# A nanobody against a Micromonospora winged helix-turn-helix regulator

The target is a winged helix-turn-helix transcriptional regulator from Micromonospora, possibly one domain of the full protein.

Target sequence: MGCCCRWQHLPDRRRRPARVAGGAPPARRVPHDLPHRAVTAAPASIEEISELLRTIAHPARIRILQQLTRADACVTELSSSLQLSASHVSHQLRHLRHARLVRRYRQQGRMHYALTSVPAVSLVLDVLKHCR

Starting nanobody: QVQLVESGGGLVQAGGSLRLSCAASGSSGSIFRMGWYRQAPGKQRDFLAVIYSSGTTDYADSVKGRFTISRDNAKNTAYLQMNSLKVEDTAVYYCAARFESYDGRMYWGQGTQVTVSS

The two are predicted to dock like this:
């Protein structure tokens, strides 16, 4: 219960099962999460693959990515589950966002993080299936 | 405007099967991921299964081999086939989806009750 995105019902939408579909809309405004991102199909170069592998070759980043595979999370949730400071988690999330593997959005006054839908995430999902 | 509607819940005997559906409506484009979660009385919500637009799936250890997630992209619908049900599977089951559009929000259904009797 320490995290708003893990309870089943609500933000002010969740006082009971009559939840609005999954997340409370609305305090969210676009100013920090404007981009519409088209999925690209371009083949990855050797350099792009090397940089992806370099980005994910960090245990803390792998653990963050594993949790985000199953559900979006805020920094507090990631900090608690990984037993890392909020600043450390934010630092790792910044690397993952720079690599376009993770994006952030605001919901109910909190910043949440999610996997993106860029083609590299498909490869990351396959890699993560080999973790225990 | 986007809504997720779960259906297919109900009462079933232990060892039986149910198939849950989660249909997305509204104008949001293609679904990037859909997942199933459940919450039993007095417990925290548990992850069960997820399917991505790539076709990649993942399952909680507690349901591997018994539950199968699938999707029908033409209908924007995900399914959870639940076999070999046990009394401990009794819970409210929720679906959640993220669309590939720029909003990127997670949308949640209202939940459907599954009750497994011995």
């Amino acid at each position: 219960m320490g995290c708003c995105c893990r309870w089943q019902h609500l933000p002010d939408r969740r006082r009971r099962p009559a939840r609005v579909a999954g997340g409370a809309p609305p305090a969210r405004r676009v100013p920090h999460d404007l981009p519409h991102r088209a999925v690209t199909a371009a083949p990855a170069s050797i350099e792009e693959i090397s940089e992806l592998l370099r980005t994910i070759a960090h245990p803390a980043r792998i653990r963050i990515l594993q949790q985000l595979t199953r559900a979006d999370a805020c920094v507090t949730e990631l900090s608690s589950s990984l037993q890392l400071s909020a600043s450390h988690v934010s630092h790792q999330l910044r690397h993952l966002r720079h690599a376009r593997l993770v994006r952030r959005y605001r919901q109910q006054g909190r910043m949440h993080y999610a996997l993106t839908s860029v083609p590299a995430v498909s490869l990351v999902l396959d890699v993560l299936k080999h973790c225990r | 405007q986007v809504q997720l509607v779960e259906s297919g819940g109900g009462l079933v005997q232990a060892g039986g099967s149910l198939r849950l559906s989660c249909a997305a409506s509204g104008s949001s484009g293609s679904i990037f991921r859909m997942g199933w979660y459940r919450q039993a009385p007095g417990k925290q919500r548990d992850f069960l299964a997820v399917i991505y637009s790539s076709g990649t799936t993942d399952y909680a250890d507690s349901v591997k081999g018994r539950f199968t997630i699938s999707r029908d992209n033409a209908k924007n619908t995900a399914y959870l086939q639940m076999n070999s049900l046990k009394v401990e599977d009794t819970a409210v089951y929720y679906c959640a989806a993220r669309f590939e559009s720029y909003d990127g929000r997670m949308y949640w259904g209202q939940g459907t009750q599954v009750t497994v009797s011995s």

Numbering runs sequentially along each chain, not by an antibody scheme. All structures and effects on binding are computed, and none has been tested experimentally.

The starting design sits across the target's Leu68 to Asp72 segment. Binder Arg33 and Arg98 form salt bridges with target Asp72, while binder Asp58 pairs with target Arg70, which framework Tyr37 and Phe47 also contact. In CDR1, Phe32 rests on target Thr116 and Ser117. In CDR2, Tyr52 lies against target Thr69, Leu115 and Leu125, and CDR3 reaches target Arg103. This is the first working design, and each variant is built from and compared with whichever design holds that role.

## CDR2 and CDR3 near target Arg70 and Arg103

The combination Y59Q, R98Y and R105W ranks far lower. Originally, the Tyr59 backbone hydrogen-bonds to target Arg70, Arg98 pairs with target Asp72 despite the nearby positive charge of target Arg103, and binder Arg105 only grazes Arg103. The variant has no reliable pose. Two new aromatics in CDR3 may be hard to accommodate, but no single mutation can be blamed.

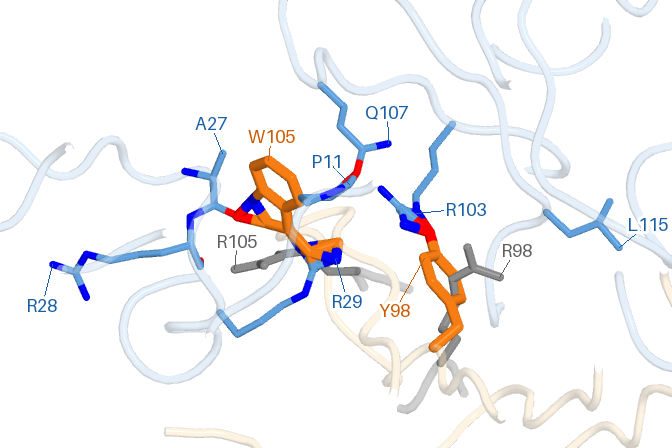
R105W and R98Y near target Arg103, Gln107 and Leu115, with old side chains gray, new ones orange and target residues blue. Dashes in these pictures mark polar contacts in a single prediction; some don't hold up in repeat predictions, and the text doesn't count them.

Together, S54A and G104L are predicted to be severely damaging. Binder Ser54 brushes target Ser122 and Leu125, and Gly104 hydrogen-bonds through its backbone to target Arg103. No dependable pose remains. A bulky leucine could disturb that backbone contact, although the lost serine hydroxyl may also matter.

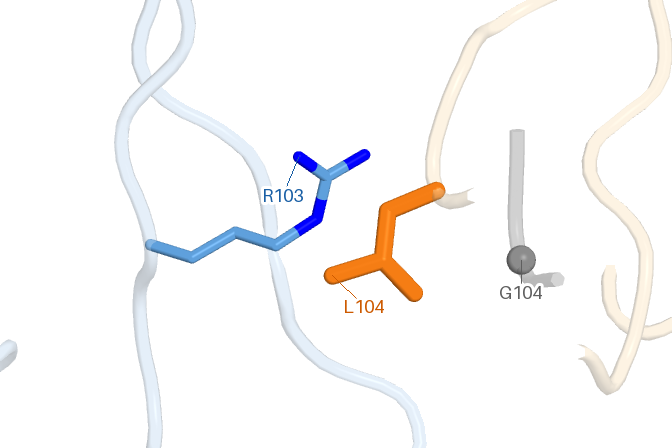
G104L beside target Arg103.

V50N alone also ranks far lower. Binder Val50 makes only marginal contact with target Thr69, yet the asparagine variant finds no convincing placement. The contacts do not explain this; valine's β-branched shape may support the strand leading into CDR2.

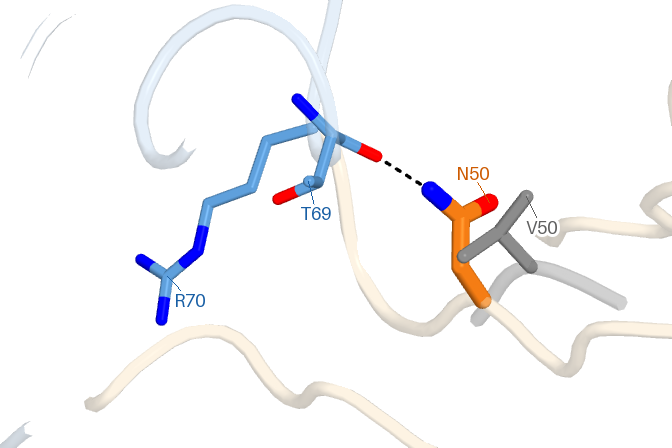
V50N with target Thr69 and Arg70.

## CDR3 along the target strand

Pairing G104S with M106Q is predicted to be strongly advantageous. Ser104 keeps the backbone bond to target Arg103. Where Met106 only skimmed target Asp72 and Tyr105, Gln106 packs against Ala71 and Asp72, bonds to the Asp72 backbone, and uses its own backbone to bond with Asp72, Tyr105 and Gln107.

The pose shifts, bringing binder Arg33 and Tyr37 onto target Ala71 and binder Arg105 onto target Tyr105. Binder Phe32, Arg45 and Tyr52 lose their packing on target Thr116, Trp7 and Leu115, respectively. Closer seating of CDR3 plausibly explains the gain, though neither mutation is isolated. Both enter the working design.

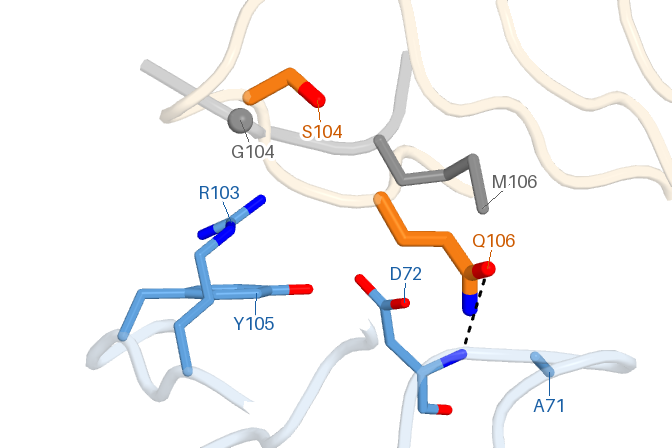
M106Q and G104S with target Ala71, Asp72, Arg103 and Tyr105.

E100N ranks far below this new working design. The pose moves, but neither residue at binder position 100 holds a steady target contact, so direct interactions offer no explanation. The negative charge may help shape CDR3 or complement this arginine-rich target from a distance.

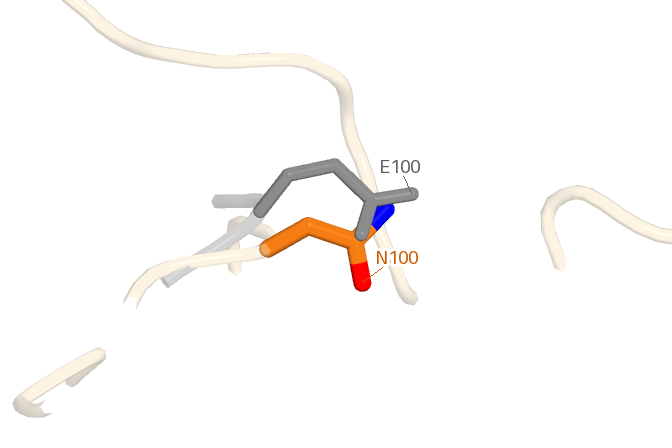
E100N, with no target residue close enough to be drawn.

## The Ser117 to Ser122 patch and CDR1

S54N is predicted to be advantageous. Binder Ser54 has no lasting contact in the current pose, whereas the longer asparagine packs against target Val118 and hydrogen-bonds to Ser122. As the pose adjusts, binder Phe32 also meets Val118 and Tyr52 meets Val121. The amide's extra reach appears to engage this patch, and Asn54 is carried forward.

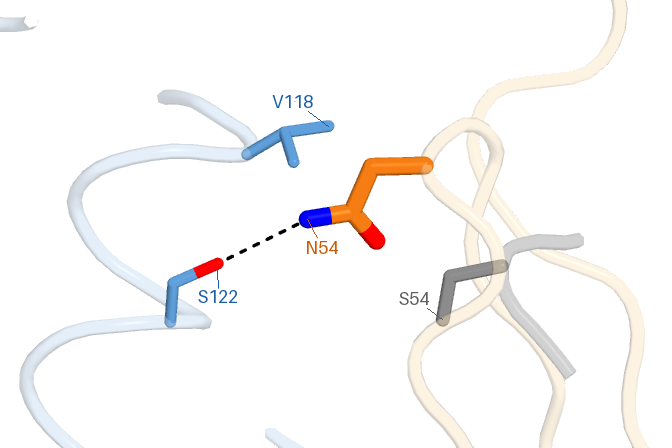
S54N with target Val118 and Ser122.

With F32P, the design ranks far lower. Binder Phe32 covers target Ser117 and Val118, and the proline variant cannot be placed with confidence. Proline removes the aromatic surface and constrains the CDR1 backbone, either of which could be responsible.

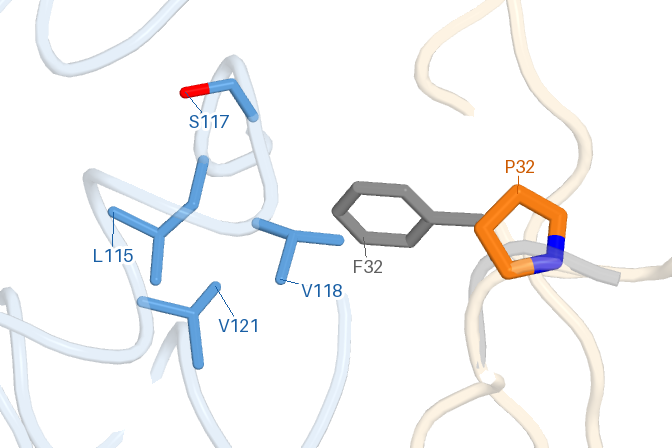
F32P laid onto the earlier design's pose, near target Leu115, Ser117, Val118 and Val121.

R33K is predicted to be damaging, despite conserving charge. Lysine retains the salt bridge to target Asp72 but loses arginine's hydrogen bond to the Leu68 backbone and its packing on Ala71. Binder Arg98 also loses its bridge to Asp72. The site seems to need the broad guanidinium group, which can donate hydrogen bonds in several directions.

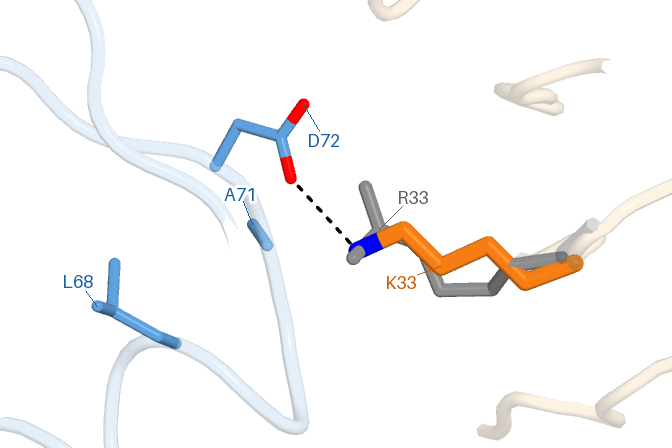
R33K with target Leu68, Ala71 and Asp72, the old binder laid onto the new pose.

The double mutation F99W and E100N ranks much lower. Binder position 99 has no steady contact with either ring. Glu100 grazes target Val118, while Asn100 hydrogen-bonds to Ser117. The shifted pose adds a backbone bond from binder Gln106 to target Asp72, but pulls Tyr52 off target Val121 and Asn54 off target Val118 and Ser122. Since E100N was damaging alone, it may account for this result too.

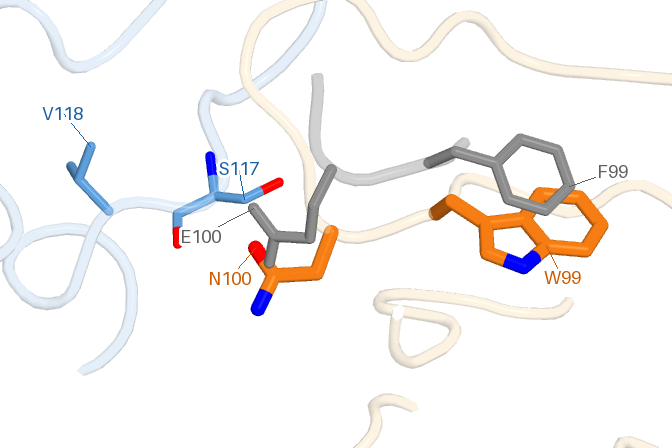
E100N and F99W with target Ser117 and Val118.

## The Thr69 to Asp72 segment and its surroundings

V50T is predicted to be tolerated, ranking about level with the working design, and is not adopted. Valine's faint contact with target Thr69 gives way to threonine packing on Arg70, and binder Gln106 meets target Ala71 in a shifted pose. Threonine is polar like asparagine but branched like valine, which suggests that shape matters more than hydrophobicity here.

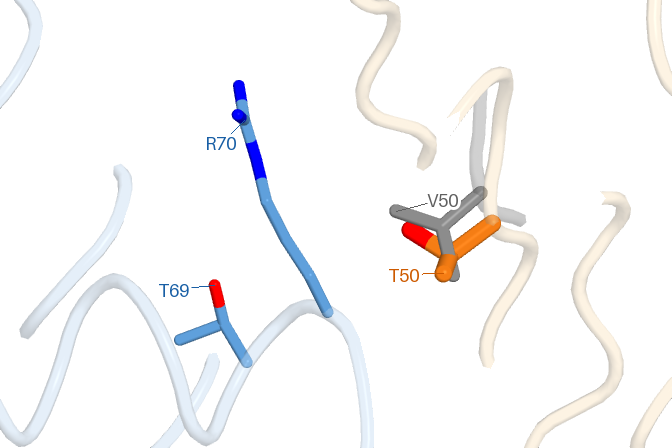
V50T with target Thr69 and Arg70.

A design carrying R98N, Y102E and Q106M ranks higher. Asn98 hydrogen-bonds to target Asp72, giving up arginine's salt bridge and its bond to the Leu115 backbone, but also removing a positive charge near target Arg103. Binder Tyr102 only brushed target Arg29 and His36, whereas Glu102 makes a backbone bond to Arg103. The restored Met106 packs on target Ala71 and Asp72 and keeps its backbone bonds to Asp72 and Tyr105, losing the one to Gln107 and glutamine's side-chain bond.

In the new pose, binder Arg33 and Tyr52 gain contacts with target Thr69, and Phe32 returns to Thr116, while packing on target Val118 and Val121 is lost. Better charge matching around Arg103 is a reasonable inference, but the credit belongs to the set. All three mutations join the working design.

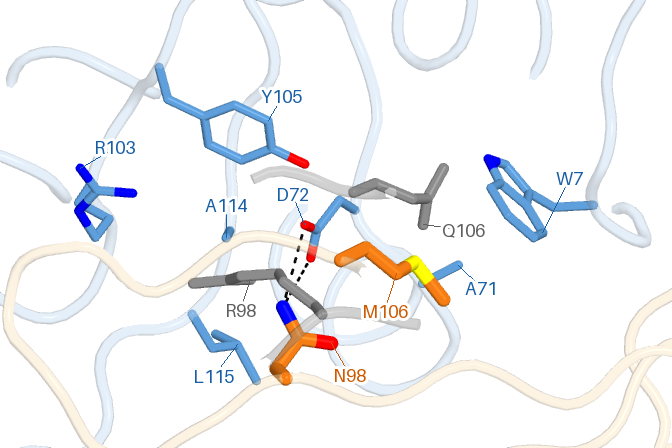
Q106M and R98N with target Ala71, Asp72, Arg103, Tyr105 and Leu115.

Combining F32T, D58P and Y59W is predicted to be highly damaging. These mutations remove the ring on target Thr116 and Ser117, eliminate the acid paired with target Arg70, and enlarge the residue whose backbone bonds to that arginine. No trustworthy pose results. Proline could also distort the binder strand, and the effects cannot be separated.

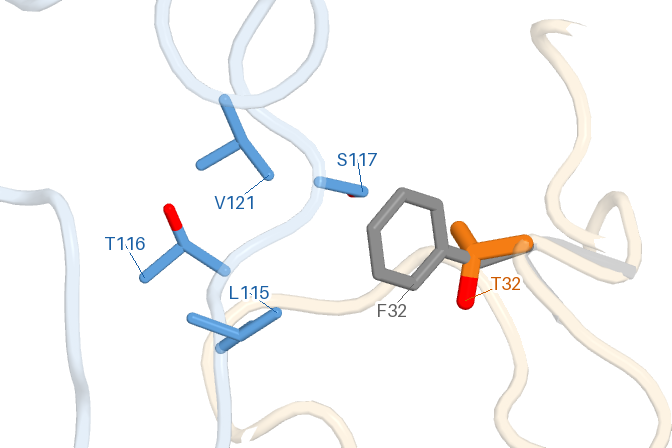
F32T laid onto the earlier design's pose, near target Leu115, Thr116, Ser117 and Val121.

M106N ranks lower. Asparagine still packs against target Asp72 but lacks methionine's contact with Ala71 and its backbone bonds to Asp72 and Tyr105. As the pose moves, binder Arg33 loses target Thr69 and Ala71, and Glu102 loses target Arg103, although binder Arg105 gains a bond to the target Arg106 backbone. Both methionine and glutamine can seat this loop, so asparagine is probably too short.

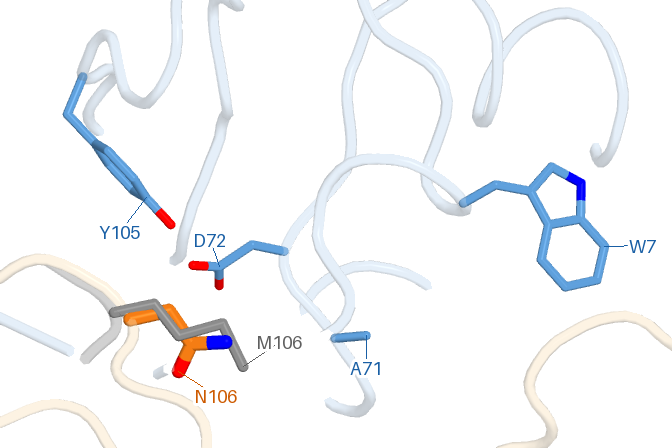
M106N with target Trp7, Ala71, Asp72 and Tyr105.

D58N with E100D is predicted to be tolerated, with essentially no change in rank, and the working design stays. Asn58 replaces the salt bridge to target Arg70 with a hydrogen bond, while binder Tyr59 loses its backbone bond there as the pose shifts. Asp100 hydrogen-bonds to target Ser117, where glutamate packed. Asn100 made such a bond in a much poorer design, which again points toward charge as the useful feature at position 100.

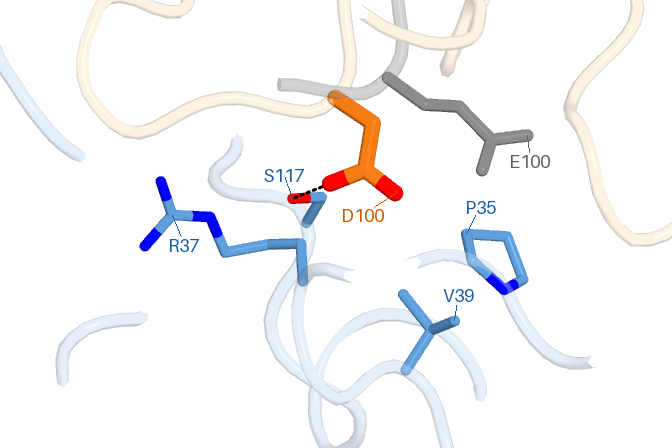
E100D with target Pro35, Arg37, Val39 and Ser117.

Y59M ranks about the same as the working design and is not retained. The backbone bond to target Arg70 fades to a glancing contact, while binder Arg45 and Tyr94 reach target Leu10 in an altered pose. Neither the tyrosine ring nor that bond appears essential.

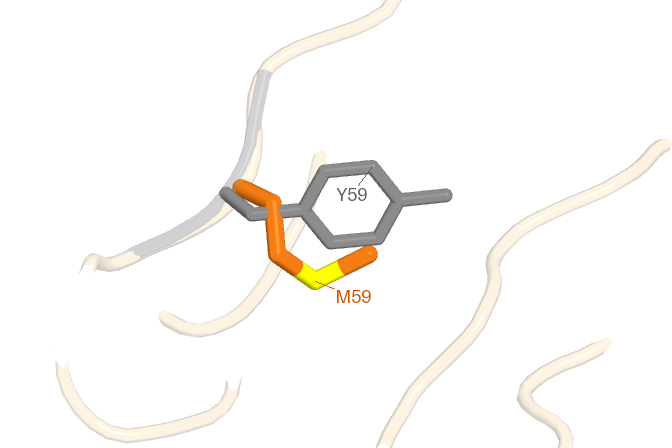
Y59M with the old binder laid onto the new pose and no target residue close enough to be drawn.

## The whole interface

The best design carries S54N, R98N, Y102E and G104S, with position 106 back at methionine. It ranks far above the start, and its predicted interface is confident.

Final nanobody: QVQLVESGGGLVQAGGSLRLSCAASGSSGSIFRMGWYRQAPGKQRDFLAVIYSNGTTDYADSVKGRFTISRDNAKNTAYLQMNSLKVEDTAVYYCAANFESEDSRMYWGQGTQVTVSS

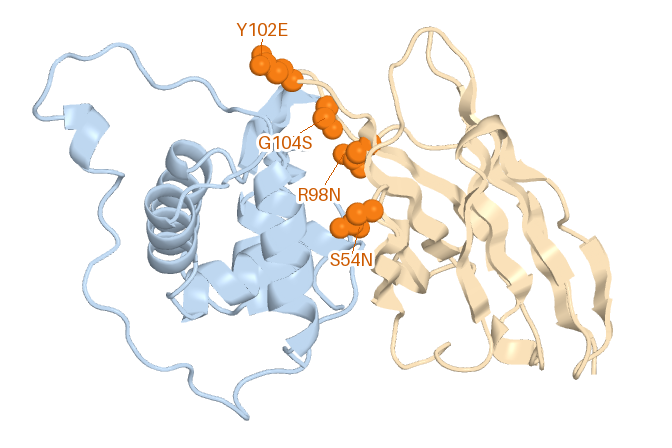
The final complex, with the target pale blue, the binder pale orange and side chains that differ from the start as orange spheres.

The predictions favor a binder centered on target Leu68 to Asp72. Binder Arg33 supplies both charge and hydrogen bonding there, supported by the aromatic Tyr37, Phe47 and Tyr52. Target Arg70 accepts a polar partner at binder position 58, apparently either aspartate or asparagine, and binder Phe32 covers target Thr116 and Ser117.

Along target Arg103 and Tyr105, the models favor backbone hydrogen bonds from CDR3, with small Ser104 and a long methionine or glutamine at binder position 106. Neutral Asn98 and acidic Glu102 suit this positive region as part of a combined change. Binder position 100 appears to prefer an acid and position 50 a β-branched residue. Asn54 helps when introduced, although it is not among the final design's steady contacts.

The mutations to avoid, on these predictions, are proline at binder position 32, lysine at 33, and asparagine at 50, 100 or 106. Bulky replacements in CDR3 and proline at 58 also warrant caution, though they appear only alongside other mutations.